Scientist: What stands out on this target is a tryptophan, its broad ring lying in the middle of the site with leucines, alanines and lysines around it. The target is a CBS domain-containing protein from Gammaproteobacteria, and the sequence may be only one of its domains. The binder is a minibinder of 81 residues whose two helices both touch the site. Neither the structures nor the outcomes are measured: models generate the interfaces, and the effects on binding are predicted by scoring them.
Target sequence: MSISHIMTHRNKLVTTTADASLASLRDVFAKARFQHVPVTDASNRLVGIVSVKDYFRELSPVMDAATDPAVGLFIRSRKVLQVMVSPVITITEQTTVKQAAALLLQHNISCLPVVDEQKHLLGIVSWKDILRAALTKPAPANTPG
Starting binder: SSSSSRRFREQMEEFNAAYDKLIRRLIRVVLAFFADDDDDSSSSSSRRRRERLRRELRELYRKIERVNSEMRDLLRRFFSR

Colleague: That tryptophan is the target's Trp127. In the starting model, Tyr19, Ile23 and Leu26 reach it from the binder's helix 1, and Tyr61 and Ile64 from helix 2. Each mutant is compared with the parent sequence, meaning the best design so far, and a swap is carried forward only if it is predicted to improve on that.

Scientist: Start with L57V, in helix 2. Relative to the parent sequence, is the mutant a tighter or a looser binder?

Colleague: Looser, by prediction, so the parent sequence stays. Leu57 packs against the target's Leu131 and Leu135. The mutant has no pose reliable enough to read Val57's contacts. Valine is just as greasy but shorter, so my inference is that it fills this leucine-lined spot less well.

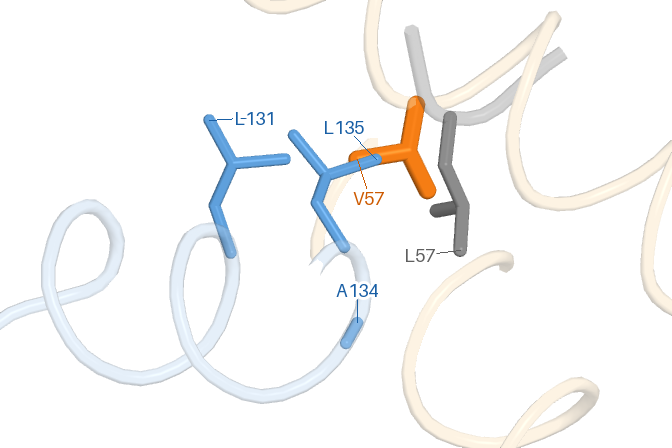
L57V, with the old side chain in gray, the new one in orange and the target's Leu131, Ala134 and Leu135 in blue. Only one of the repeated predictions is pictured each time, with dashes for its possible hydrogen bonds; the description keeps to bonds found in a majority of the models.

Scientist: Next is Y19I + I27Y, both in helix 1. Does the pair compromise binding?

Colleague: Yes, predicted binding is compromised, and neither swap is kept. In the parent sequence Tyr19 hydrogen-bonds to the target's Trp127, while Ile27 packs on Ala101, Leu104 and Leu105. The mutant's contacts can't be read with confidence. Isoleucine has no side-chain group to hydrogen-bond with, and tyrosine brings bulk and a hydroxyl to a greasy patch. Either could be the cause, and the pair doesn't say which.

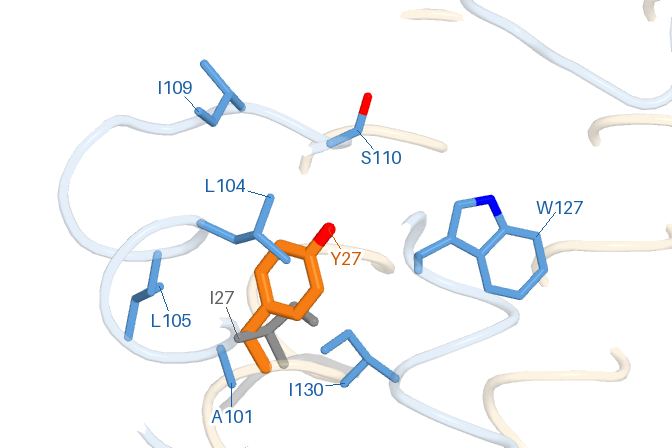
I27Y, shown with the target's Ala101, Leu104, Leu105, Ile109, Ser110, Trp127 and Ile130.

Scientist: Claim: the S5F + E51R mutant and the parent sequence bind the target about equally. True or false?

Colleague: False; the mutant is predicted to bind better, and it becomes the new parent sequence. Ser5, near the start of helix 1, only grazes the target's Met63 and Asp68. Phe5 packs on Ser60 and Met63. Residue 51, in helix 2, has no steady target contact as Glu or as Arg. The likelier source of the gain is therefore the large nonpolar ring covering Met63, though the two swaps are never separated.

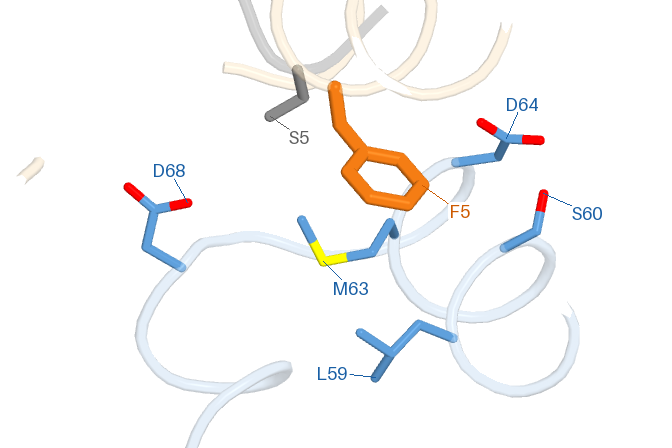
S5F, shown with the target's Leu59, Ser60, Met63, Asp64 and Asp68.

Scientist: If R24L + N68H were adopted, would it be worth keeping for binding?

Colleague: No, predicted binding declines sharply, so both residues revert. Arg24, in helix 1, packs on the target's Leu105 and hydrogen-bonds to Asn108. Asn68, in helix 2, hydrogen-bonds to Gln35. The mutant has no dependable pose, so what replaces those contacts is unknown. Leucine can't make a side-chain hydrogen bond, which may be part of the loss, but histidine can, and the share of each swap stays open.

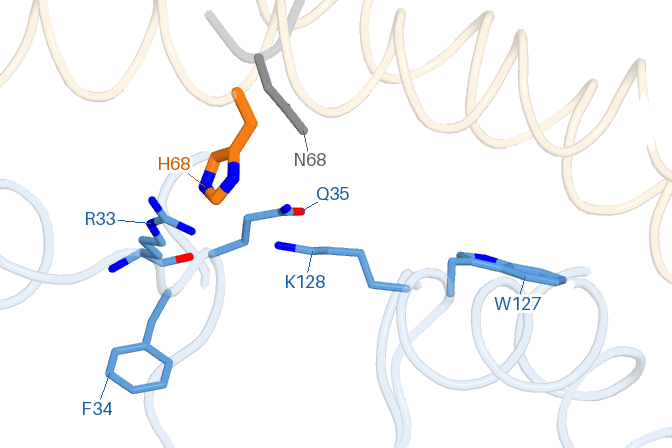
N68H, shown with the target's Arg33, Phe34, Gln35, Trp127 and Lys128.

Scientist: How does M12W + L31W, two tryptophans in helix 1, affect the favourability of binding?

Colleague: It goes down, by a large predicted margin, and the parent sequence is unchanged. Met12 only brushes the target's Val52, whereas Leu31 packs on Ala101 and Ala102. No trustworthy pose emerges for the mutant. Tryptophan is much bulkier than either original, so crowding is a fair guess, especially against the two small alanines. Nothing here shows which tryptophan does the harm.

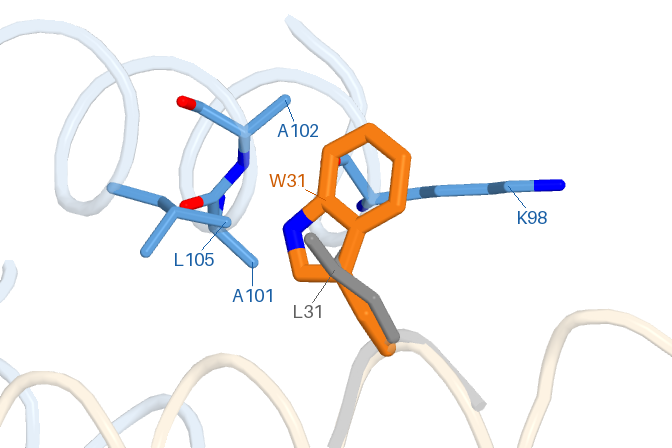
L31W, with the mutant laid onto the earlier design's pose and the target's Lys98, Ala101, Ala102 and Leu105 drawn.

Scientist: Now helix 2 again, with R54V + F78M. Is that mutant a tighter or a looser binder than the parent sequence?

Colleague: Neither; predicted affinity is about the same, and the swaps aren't carried forward. Val54 packs on the target's Leu135 just as Arg54 does. Phe78 lies lightly against Phe56 and Met63, and Met78 packs on both. Elsewhere, Tyr19 gains Ser110, while Leu57 loses Leu135 and Phe79 loses Phe56. My reading is that small gains and losses roughly cancel.

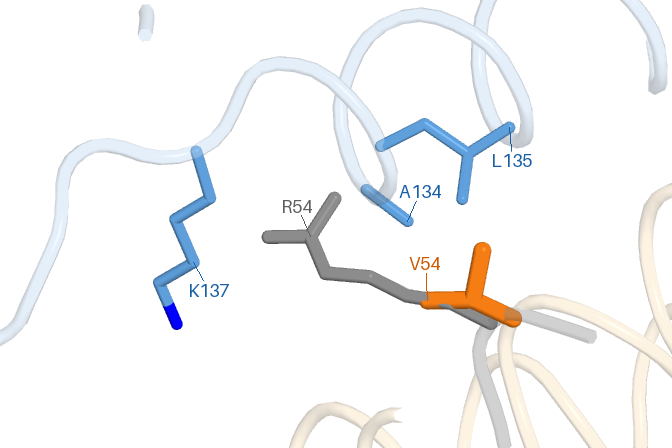
R54V, shown with the target's Ala134, Leu135 and Lys137.

Scientist: Tell me if R81Q, at the binder's very last residue, compromises binding.

Colleague: It doesn't; binding is predicted to stay intact, at about the parent's level, and Arg81 remains. In the parent model Arg81 makes only a slight contact with the target's Asp68, and Gln81 makes no steady one. Glutamine gives up the positive charge, but with so little contact there to begin with, little seems to be lost.

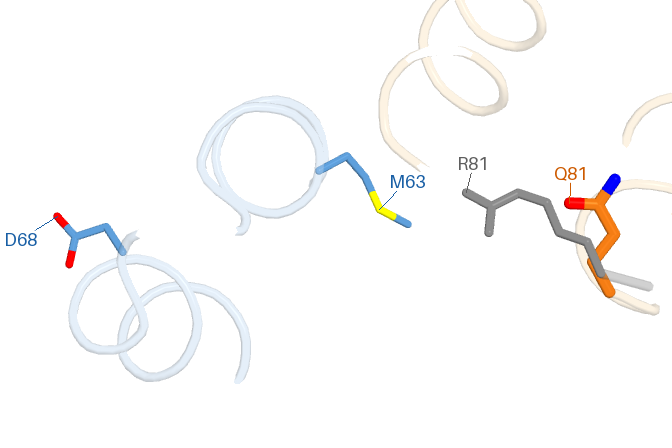
R81Q, shown with the target's Met63 and Asp68.

Scientist: Claim: the F34V + D37E mutant and the parent sequence bind about equally. True or false?

Colleague: False; the mutant is predicted to bind worse, and it is dropped. Both residues sit late in helix 1. Phe34 packs on the target's Val97, Lys98, Ala134 and Lys137, and Val34 keeps only Lys98 and Ala134. Asp37 forms a salt bridge with Lys137, which Glu37 merely grazes despite carrying the same charge. The smaller side chain and the lost salt bridge could each contribute, and the pair can't be divided.

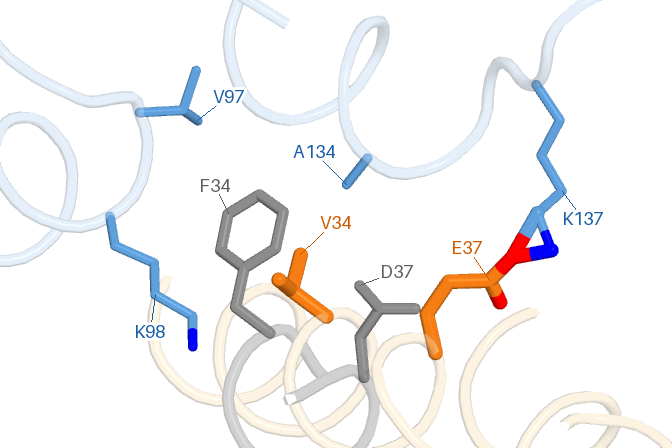
F34V + D37E, shown with the target's Val97, Lys98, Ala134 and Lys137.

Scientist: Would Y19F + D38V, also in helix 1, be worth keeping?

Colleague: No, predicted binding declines with it, so the parent sequence stands. Tyr19 hydrogen-bonds to the target's Gln35 and Trp127. Phe19 still packs on Trp127, and on Ser110, but without the hydroxyl those hydrogen bonds are gone. Asp38 has a salt bridge with Lys98, and Val38 has no steady contact. Polar partners are lost at both positions, which plausibly explains the decline without ranking the two.

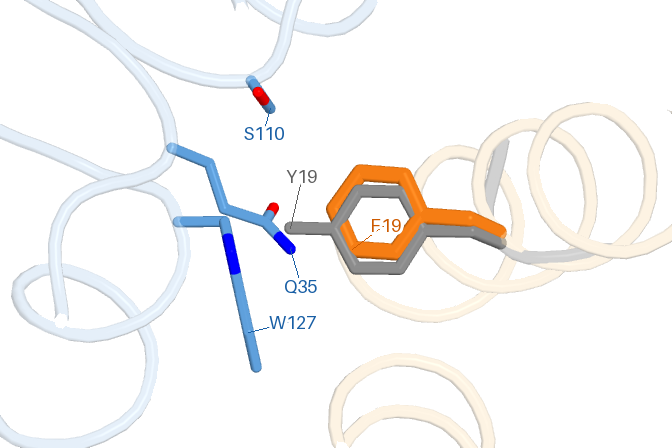
Y19F, shown with the target's Gln35, Ser110 and Trp127.

Scientist: And the favourability of binding with F5Q + Y19I?

Colleague: It goes down, and the predicted drop is large. Neither swap is adopted. Phe5 packs on the target's Ser60 and Met63, and Tyr19 hydrogen-bonds to Gln35 and Trp127. The mutant's own contacts are too uncertain to describe. Glutamine is polar where a greasy ring was covering Met63, and isoleucine again lacks the hydroxyl. Both changes look unfavourable on paper, but they are only seen together.

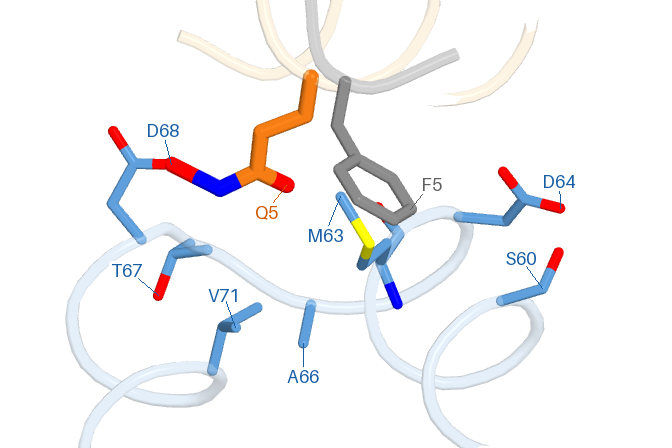
F5Q, shown with the target's Ser60, Met63, Asp64, Ala66, Thr67, Asp68 and Val71.

Scientist: S1R changes the binder's first residue. Tighter or looser than the parent sequence?

Colleague: Neither; the prediction puts it about level, and Ser1 stays. Ser1 sits in a loop and hydrogen-bonds to the target's Asp68. Arg1 has no steady contact, although its positive charge might have been expected to suit an acidic neighbour. A chain end is usually mobile, so a contact there may simply count for little.

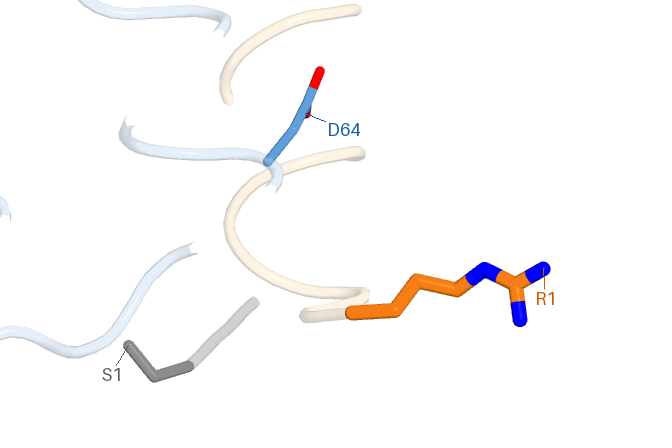
S1R, with the old binder laid onto the new pose and the target's Asp64 drawn.

Scientist: Does R24K + Y61R compromise binding?

Colleague: No, predicted binding is intact, about equal to the parent's, and the parent sequence is kept. Arg24 packs on the target's Leu105 and hydrogen-bonds to Asn108, while Lys24 only packs on Asn108. In helix 2, Tyr61 packs on Trp127 and Leu131, and Arg61 holds on to Leu131 alone. Some contact survives at each position, but the losses are real, and the contacts don't fully explain why the outcome is level.

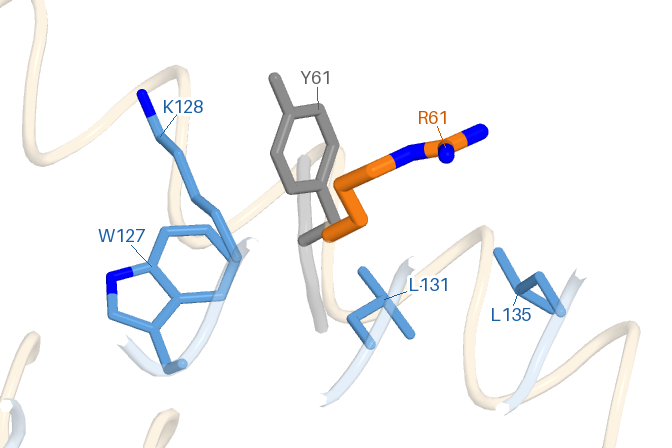
Y61R, shown with the target's Trp127, Lys128, Leu131 and Leu135.

Scientist: Claim: the D20P + E65V mutant matches the parent sequence. True or false?

Colleague: False; it is predicted to bind worse, and it is set aside. Asp20, in helix 1, has a salt bridge with the target's Lys53, and Glu65, in helix 2, has one with Lys128. Pro20 only skims Asn108, and Val65 has no steady contact. Two charge pairs vanish, which is the simplest explanation. Proline also tends to disrupt helices, so the blame can't be assigned to one position.

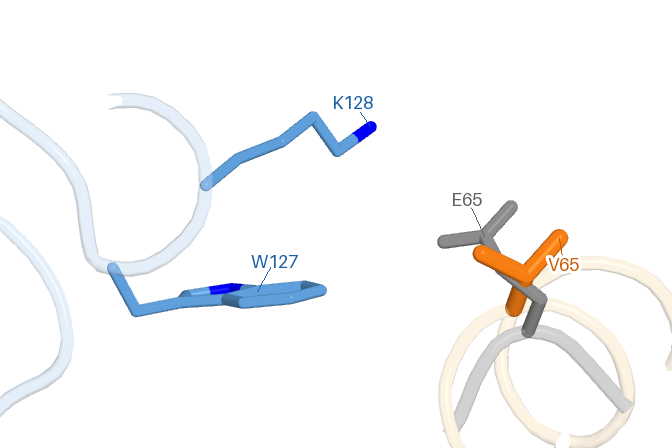
E65V, shown with the target's Trp127 and Lys128.

Scientist: I27L is a single swap in helix 1. Is it worth keeping?

Colleague: Yes, predicted binding improves by a large margin, and I27L joins the parent sequence. Ile27 packs on the target's Ala101 and Leu105. Leu27 touches both and adds Leu104, and Tyr61 also gains contact with Lys128. The two side chains are the same size but branch differently, so leucine's shape may suit this greasy patch better. Even so, the change in contacts is modest for so large an effect.

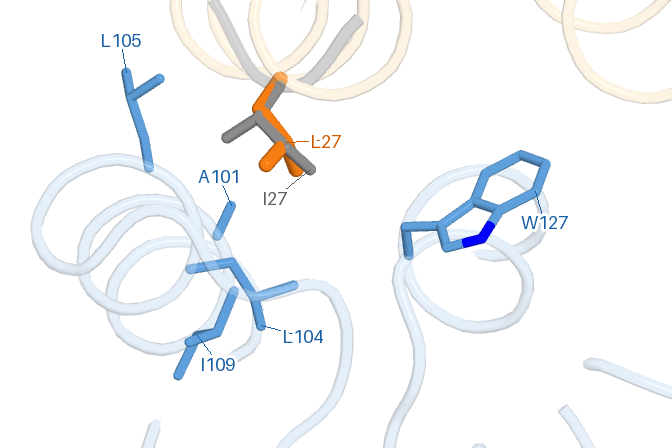
I27L, shown with the target's Ala101, Leu104, Leu105, Ile109 and Trp127.

Scientist: How does V30T + F79E change the favourability of binding?

Colleague: It goes down, with a large predicted loss, and both swaps are rejected. Val30, in helix 1, packs on the target's Ala134, and Thr30 makes only light contact with Ile130 and Ala134. Phe79, near the end of helix 2, packs on Arg26, Ala30, Tyr55 and Phe56, and its backbone hydrogen-bonds to Arg26. Glu79 loses all that and sits near Asp27, another negative charge. New contacts by Arg9, Met12 and Arg72 don't make up for it. Residue 79 looks like the heavier loss, though that is inferred from a pair.

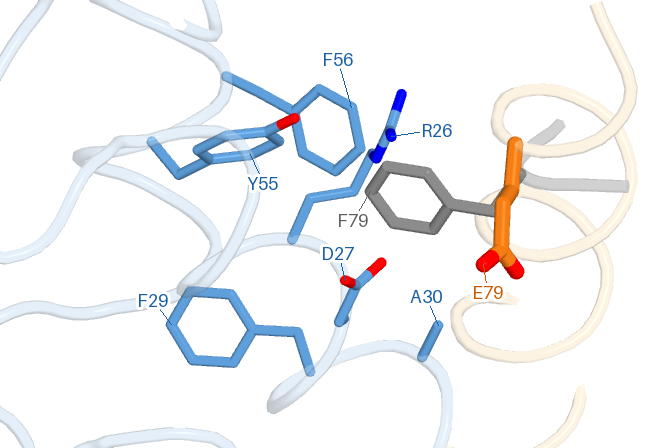
F79E, shown with the target's Arg26, Asp27, Phe29, Ala30, Tyr55 and Phe56.

Scientist: Next, I23L + L75Q. Tighter or looser than the parent sequence?

Colleague: Tighter, by prediction, and both swaps are carried forward. Ile23, in helix 1, packs on the target's Trp127, and Leu23 adds Ser110. In helix 2, Gln75 packs on Val52 and Phe56, as Leu75 does. Leu27 loses Ala101 and Tyr61 loses Lys128, so the contact count alone doesn't explain the gain. Leucine's reach at 23 may help, but the pair isn't separated.

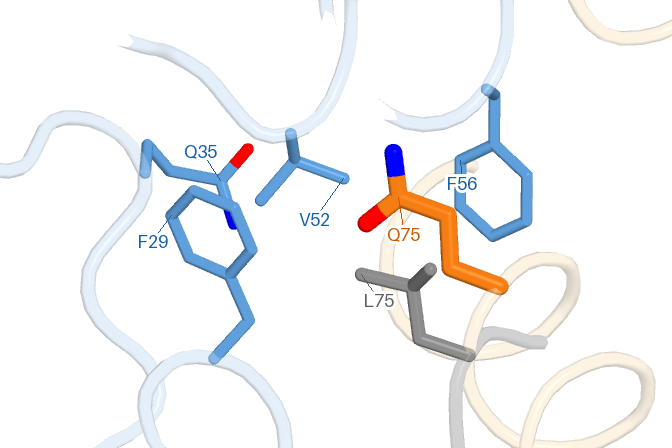
L75Q, shown with the target's Phe29, Gln35, Val52 and Phe56.

Scientist: F78M comes back, this time alone. Does it compromise binding?

Colleague: No, binding is predicted to be intact, about the same as the parent's, so Phe78 stays. Phe78 and Met78 both pack on the target's Phe56. Ser2 gains Asp64 and Leu27 regains Ala101, with no clear benefit. Both side chains are large and nonpolar, which probably makes them interchangeable here.

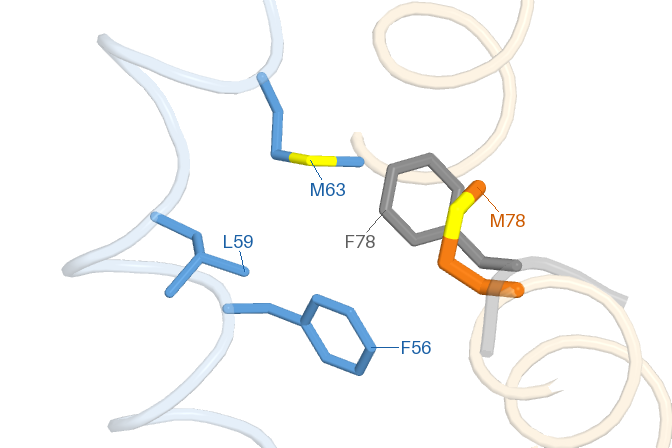
F78M, shown with the target's Phe56, Leu59 and Met63.

Scientist: Claim: the F34W mutant and the parent sequence bind about equally. True or false?

Colleague: True, about equally, by prediction, and Phe34 is retained. Phe34 packs on the target's Val97, Lys98 and Ala134. Trp34 keeps all three and adds Ile130. Nearby, Val30 gains Ala134, while Leu31 loses Ala102 and Phe33 loses Ala134. A second large aromatic ring seems to do the same job, with the extra contact offset by those losses.

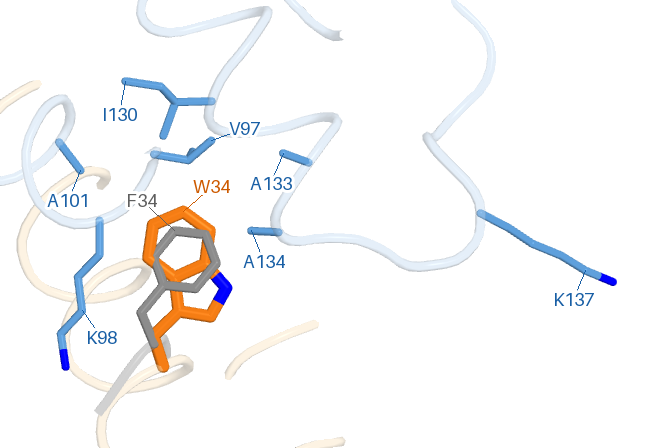
F34W, shown with the target's Val97, Lys98, Ala101, Ile130, Ala133, Ala134 and Lys137.

Scientist: So which design is the best overall?

Colleague: The parent sequence as it now stands: the starting binder with S5F + E51R + I27L + I23L + L75Q. It is predicted to bind far better than the start.
Final binder: SSSSFRRFREQMEEFNAAYDKLLRRLLRVVLAFFADDDDDSSSSSSRRRRRRLRRELRELYRKIERVNSEMRDLQRRFFSR

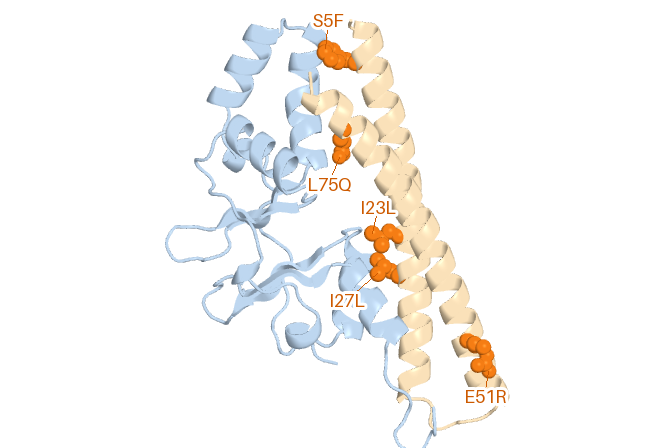
The whole final complex, with the target in pale blue, the binder in pale orange and the side chains that differ from the start as orange spheres.

Scientist: What does this target want from a binder, then?

Colleague: The predictions favor greasy side chains of the right shape along the middle of helix 1. Leucine at 27, facing the target's Leu104 and Leu105, has the clearest support because it is tested alone. Leucine at 23, against Trp127, is supported only alongside L75Q. In helix 2, Leu57 should keep its length against Leu131 and Leu135, since valine alone is predicted to be worse.

Large nonpolar groups suit the edges. Phenylalanine at 5 covers Met63, Phe or Trp works at 34, and Phe or Met works at 78. Phe79 fits among Arg26, Tyr55 and Phe56, and a negative charge there is best avoided, though that evidence comes from a pair.

Polar groups matter where they have partners. Tyr19 is worth keeping for its hydrogen bond to Trp127: every mutant that lacks it is predicted to be worse, but always with a second swap present. The same caution applies to the acids at 20, 37, 38 and 65, which face the target's lysines. Tryptophans at 12 and 31 together are also best avoided.

Positions 1 and 81 look permissive, and so does 54, though it is tested only with F78M. Whether any of these designs really binds is still unknown.